Interviewer: What is the target, and where is the site?

Designer: It is CheW, a bacterial chemotaxis protein from Pseudomonadota. The site is mostly strands and loops, including Leu3, Val21 to Pro26, Ile44 to His47 and Val95 to Arg100. All structures here, and all verdicts on binding, are computed rather than measured.

Interviewer: The target sequence is MALFVEFQIANDGYLLAATQVVQVLPLVDIKRIPRAPAGVAGVINYHGESVPVVDLSELATGEPAARNLSTRLILVRYPDRTARERLLGVIAEKVTQTVRRESTDFVATGVASDAASYLGPVCTADGRLLQRVEVHKLLTADVSDVLFRQPEEDSWSSPESKHC

The starting design, an 87-residue minibinder, is NEEDKEDFRLILLVFILNNFPYPTREAVEEGLEKIREFLRKQNGNDIDARLLDAEEDKEEGTITLTFEVIYKGKTYEVTVTIYLYFQ

Is this binder improved by Leu10 to Tyr with Phe86 to Tyr?

Designer: It appears not; predicted binding worsens. In the binder's first helix, Tyr10 gains hydrogen bonds to the target backbone but loses leucine's contact with the target's Val5. In the tail loop, Tyr86 also gains backbone bonds but leaves the target's Val28. The binder's Arg9 and Thr81 lose their hydrogen bonds, so the new ones may cost more than they bring.

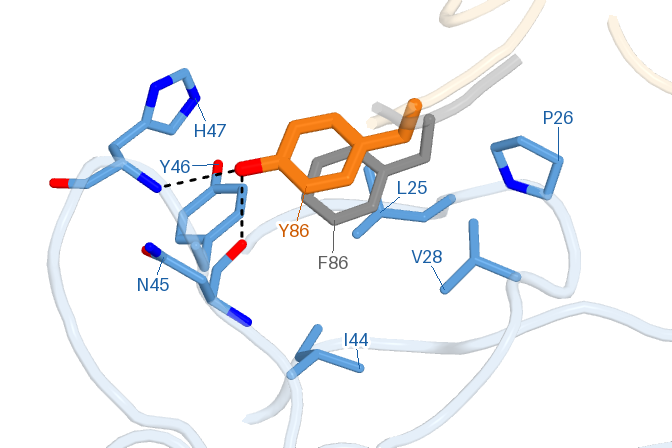
Phe86 to Tyr near the target's Val28, Asn45 and His47, with the old side chain gray, the new one orange and target residues blue. Here and below, any dashes link polar atoms that lie close in one sampled model; the text follows the consensus of the predictions, so the two can differ.

Interviewer: Suppose Asp7 to Trp were introduced. What would happen to binding?

Designer: It would probably weaken sharply. Asp7, in the first helix, touches the target's Leu3 and forms a salt bridge with its Arg100. Tryptophan reaches the target's Met1 and Ala2 as well, but gives up the charge pairing and may be too bulky.

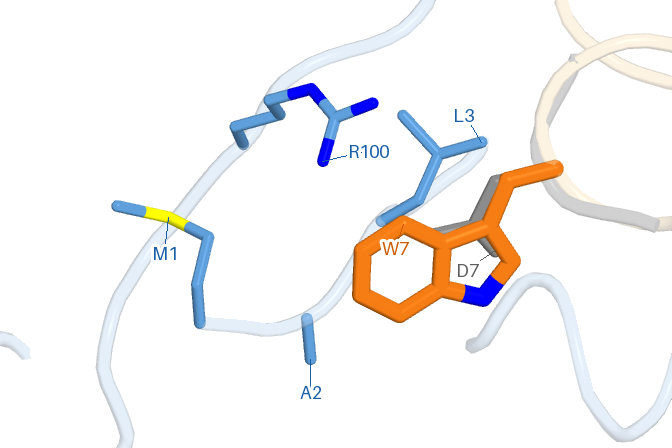
Asp7 to Trp beside the target's Met1, Ala2, Leu3 and Arg100.

Interviewer: How does Gln87 to Asn look for binding?

Designer: Unremarkable, with predicted binding about the same. Neither amide makes lasting contact with the target from the end of the chain.

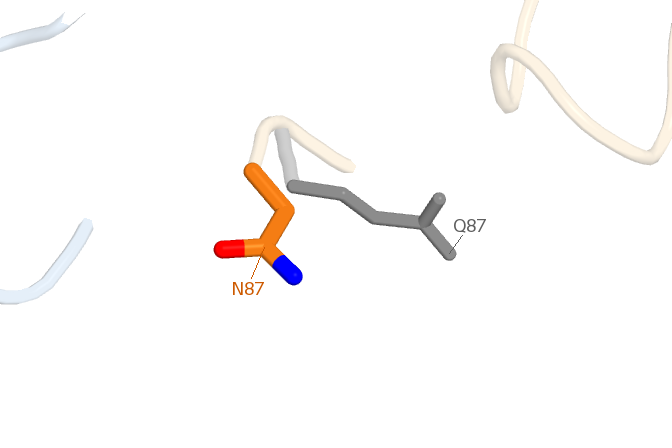
Gln87 to Asn, with no target residue close enough to draw.

Interviewer: Explain what Ile11 to Phe with Asn43 to Thr does.

Designer: It greatly impairs predicted binding. Phe11, in the first helix, keeps the target's Leu3 and adds Thr98, while Thr43, in the second, loses asparagine's hydrogen bond to the target's Arg100. The binder's Gln42 also loses its bond to the Thr98 backbone. The ring may crowd that area, but either substitution could be responsible.

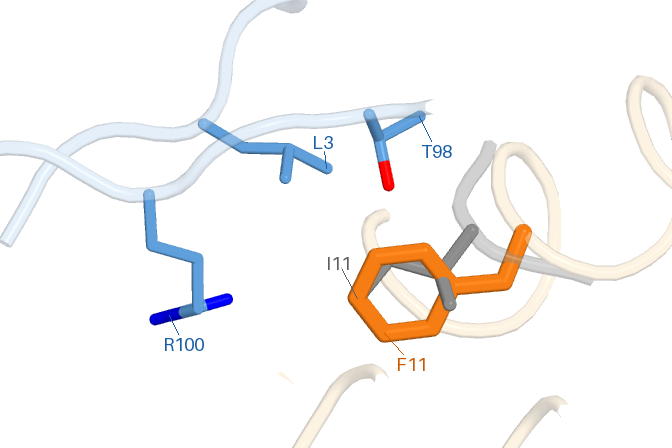
Ile11 to Phe near the target's Leu3, Thr98 and Arg100.

Interviewer: Does Asn43 to Met improve the binder?

Designer: The predictions say so, and this variant becomes the baseline. Methionine lies against the target's Arg100 instead of hydrogen bonding to it. Arginine has a long hydrocarbon stem that plausibly suits a flexible nonpolar partner. The gain comes even though the binder's Asp7 loses its salt bridge.

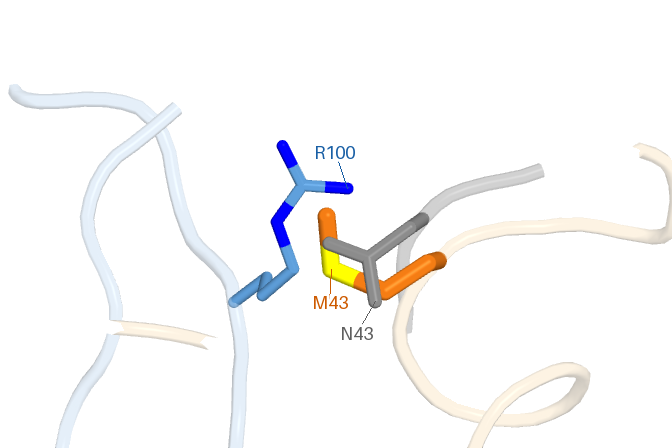
Asn43 to Met beside the target's Arg100.

Interviewer: Suppose we introduce Thr81 to Val, Phe86 to Leu and Gln87 to Asn. What happens?

Designer: Binding would likely improve, and all three join the baseline. Val81, in the third strand, keeps the backbone hydrogen bond to the target's Gln23. Leu86 touches fewer residues than phenylalanine, retaining the target's hydrophobic Val28 and Ile44, and the binder's Arg9 gains a bond to the target's Val21 backbone. Asn87 made little difference alone, which points toward the other two without separating them.

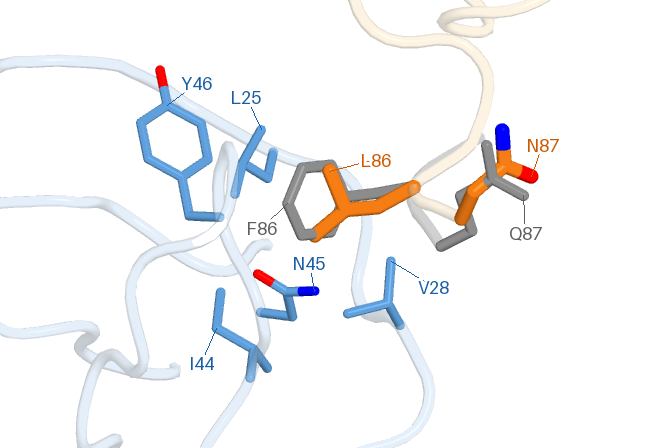
Phe86 to Leu and Gln87 to Asn near the target's Val28, Ile44 and Asn45.

Interviewer: How do Val14 to Leu, Phe38 to Met and Leu86 to Ala look together?

Designer: Poor; modelled binding deteriorates. Leu14, in the first helix, gains the target's Val5 and Val24 but loses Thr96. Met38, in the second, drops phenylalanine's faint contact with the target's Gln97 and Thr98. Ala86 no longer reaches Val28 or Ile44, and that lost hydrophobic contact may contribute.

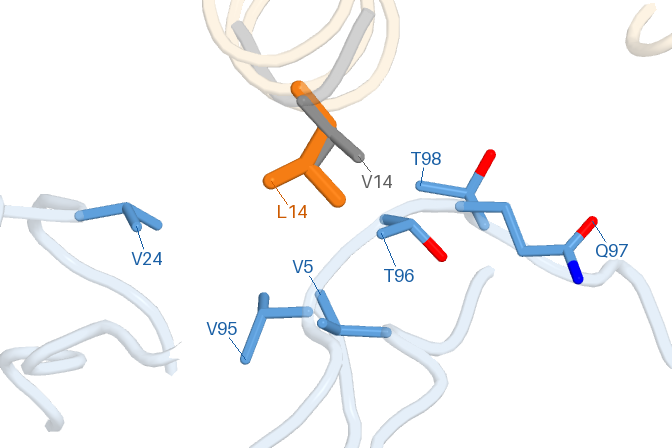
Val14 to Leu among the target's Val5, Val24 and Thr96 to Thr98.

Interviewer: Explain the effect of Asp7 to Ile, Tyr83 to Lys and Leu84 to Val.

Designer: They impair predicted binding severely. Ile7 touches the target's Leu3 as aspartate does. Tyr83, in the third strand, covers the target's Gln23, Leu25, Tyr46 and His47, whereas lysine meets only Pro26. Val84, in the loop, loses a glancing contact with Pro26, and the binder's Arg9 loses its Val21 bond. Uncovering that largely uncharged patch is one plausible cause.

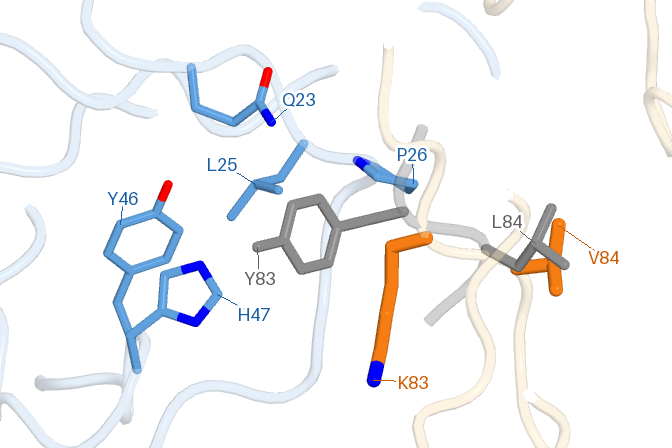
Tyr83 to Lys and Leu84 to Val near the target's Gln23, Leu25, Pro26 and His47.

Interviewer: Is the baseline improved by Asp7 to Ile, Ile11 to Thr and Leu86 to Glu?

Designer: It appears not; predicted binding is far worse. Ile7 still meets the target's Leu3, but the smaller, polar Thr11 only grazes it. Glu86 gives up the target's Val28 and Ile44 and puts a negative charge near its Asp29. Repulsion and lost packing could both matter.

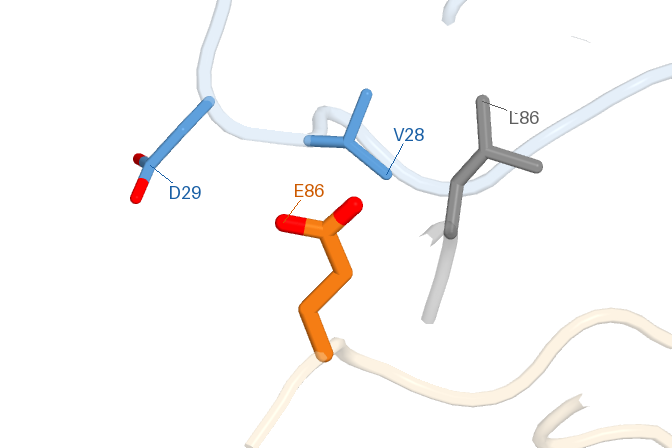
Leu86 to Glu near the target's Val28 and Asp29, with the old binder laid onto the new pose.

Interviewer: Suppose Tyr83 to Val were introduced alone. What then?

Designer: Probably little change at all, so tyrosine stays. Valine keeps the target's Gln23 and Leu25 while losing Tyr46 and His47, hydrogen bond included. The pair it keeps, which lysine abandons, may be what counts.

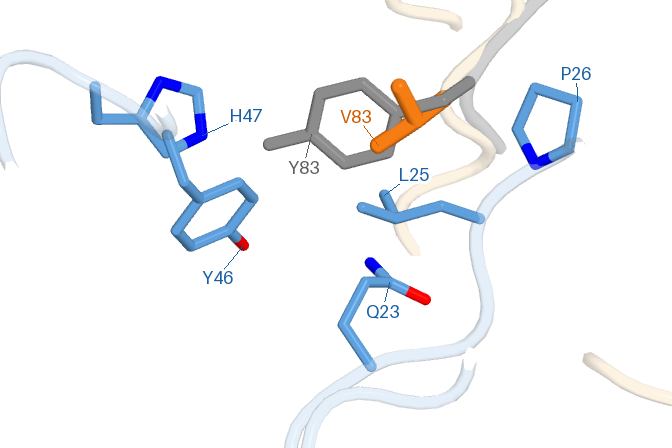
Tyr83 to Val near the target's Gln23, Leu25, Tyr46 and His47.

Interviewer: How does Ile11 to Leu with Leu84 to Val look?

Designer: Very poor; computed binding falls steeply. Leu11 keeps the target's Leu3 and adds Thr98, while the binder's Gln42 loses its packing and hydrogen bonds with Thr98. This echoes Phe11, suggesting that a side chain reaching Thr98 from here displaces Gln42. However, Val84 again loses its light touch on the target's Pro26 and may share the blame.

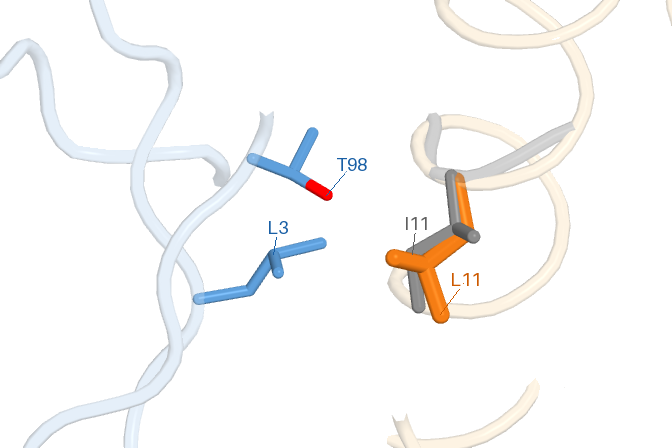
Ile11 to Leu beside the target's Leu3 and Thr98.

Interviewer: Explain what Leu10 to Phe, Val14 to Tyr and Gln42 to Tyr do.

Designer: They greatly impair predicted binding, and the binder's placement becomes too uncertain to describe new contacts. In the baseline, Leu10 nestles among the target's Leu3, Val5, Ala18 and Val21, Val14 rests on its Thr96 to Thr98, and Gln42 bonds to Thr98. The aromatic rings may simply not fit.

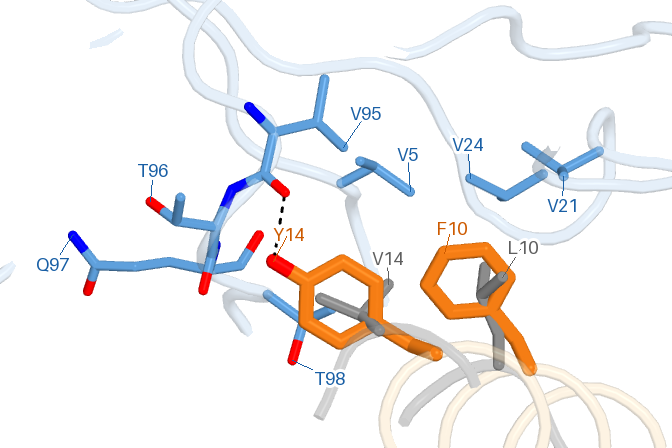
Leu10 to Phe and Val14 to Tyr near the target's Val5, Val21 and Thr96 to Thr98.

Interviewer: Do Asn18 to Glu, Tyr83 to Phe and Leu84 to Ala improve it?

Designer: Apparently not; predicted binding worsens. Asn18, in the first helix, hydrogen bonds to the target's Arg72 and Val95 backbone. Glutamate trades these for a salt bridge with Arg72 and a bond to Ser70. Phe83 keeps its packing without the bond to the target's His47, Ala84 leaves Pro26, and the binder's Arg9 loses its Val21 bond.

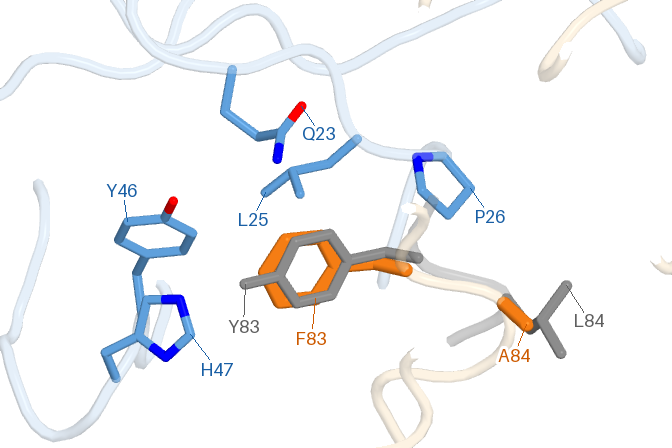
Tyr83 to Phe and Leu84 to Ala near the target's Leu25, Pro26 and His47.

Interviewer: Suppose Tyr83 to Phe were the only substitution. What would happen?

Designer: Binding would probably stay about the same, so the baseline stands. The ring covers the same target residues, and the hydroxyl's bond to His47 seems dispensable. The previous decline therefore more likely involves Glu18 or Ala84.

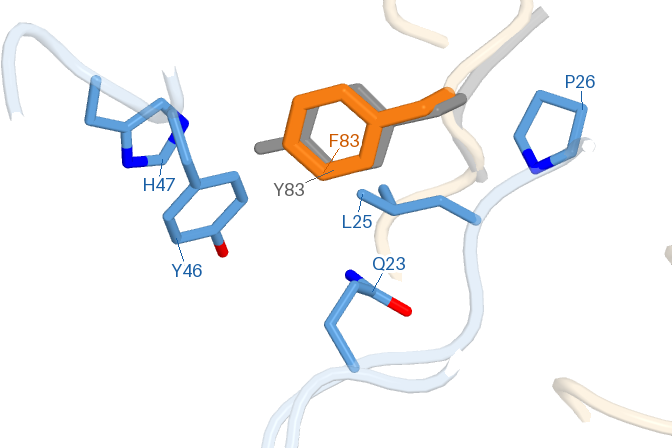
Tyr83 to Phe among the target's Gln23, Leu25, Tyr46 and His47.

Interviewer: How does Leu17 to Met with Gln42 to Asn look?

Designer: Promising: predicted binding improves, and both enter the baseline. Met17, in the first helix, keeps the target's Val24 and a backbone bond to Arg72, and adds packing against Leu25, Pro26 and Arg72. The shorter Asn42 loses the bond to the target's Thr98 backbone but still holds its side chain and Arg100. The binder's Phe38 and Lys41 now engage the target's Gln97, although Arg9 loses its Val21 bond. Methionine's reach and a closer second helix could each help.

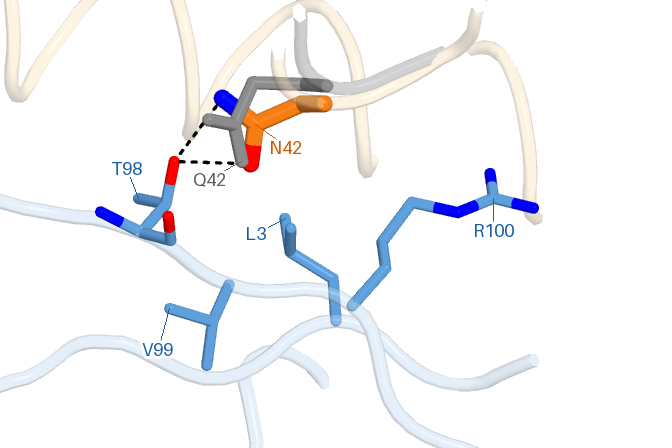
Gln42 to Asn beside the target's Thr98, Val99 and Arg100.

Interviewer: Which design is best overall?

Designer: That variant, which carries Met17, Asn42, Met43, Val81, Leu86 and Asn87. It has a confidently modelled interface and is predicted to bind far better than the start.

Its sequence is NEEDKEDFRLILLVFIMNNFPYPTREAVEEGLEKIREFLRKNMGNDIDARLLDAEEDKEEGTITLTFEVIYKGKTYEVTVVIYLYLN

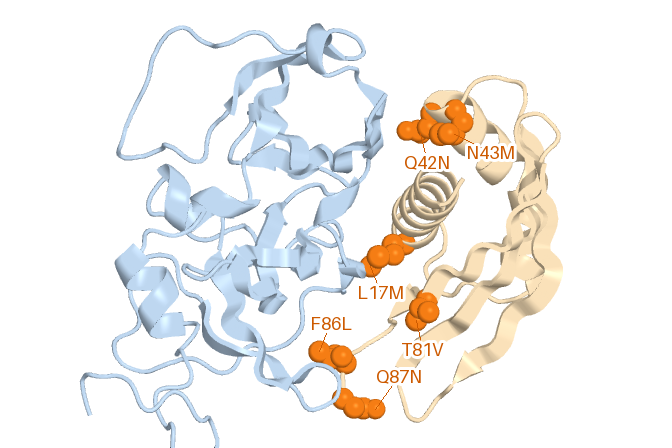
The final complex, with the target pale blue, the binder pale orange and side chains that differ from the start as orange spheres.

Interviewer: What does this target want from a binder?

Designer: The predictions favor a first helix with moderately sized aliphatic side chains: Leu10 and Ile11 at the target's Leu3, Val14 on its Thr96 to Thr98, and Met17 across its Val24 to Pro26. The binder's Arg9 and Asn18 add hydrogen bonds to the target backbone. On the second helix, they favor a small amide at 42 for the target's Thr98 and methionine at 43 for its Arg100, with Lys41 pairing with its Asp126.

Farther along, they favor a backbone bond from binder position 81 to the target's Gln23, a ring or valine at 83 against its Gln23 and Leu25, and leucine at 86 for its Val28 and Ile44.

They disfavor tryptophan at 7. With less certainty, since these substitutions came in groups, they also argue against aromatics at 10, 11 and 14, other replacements for Ile11, shortening Leu84, lysine at 83, and alanine or glutamate at 86. Extra contacts alone do not reliably improve predicted binding.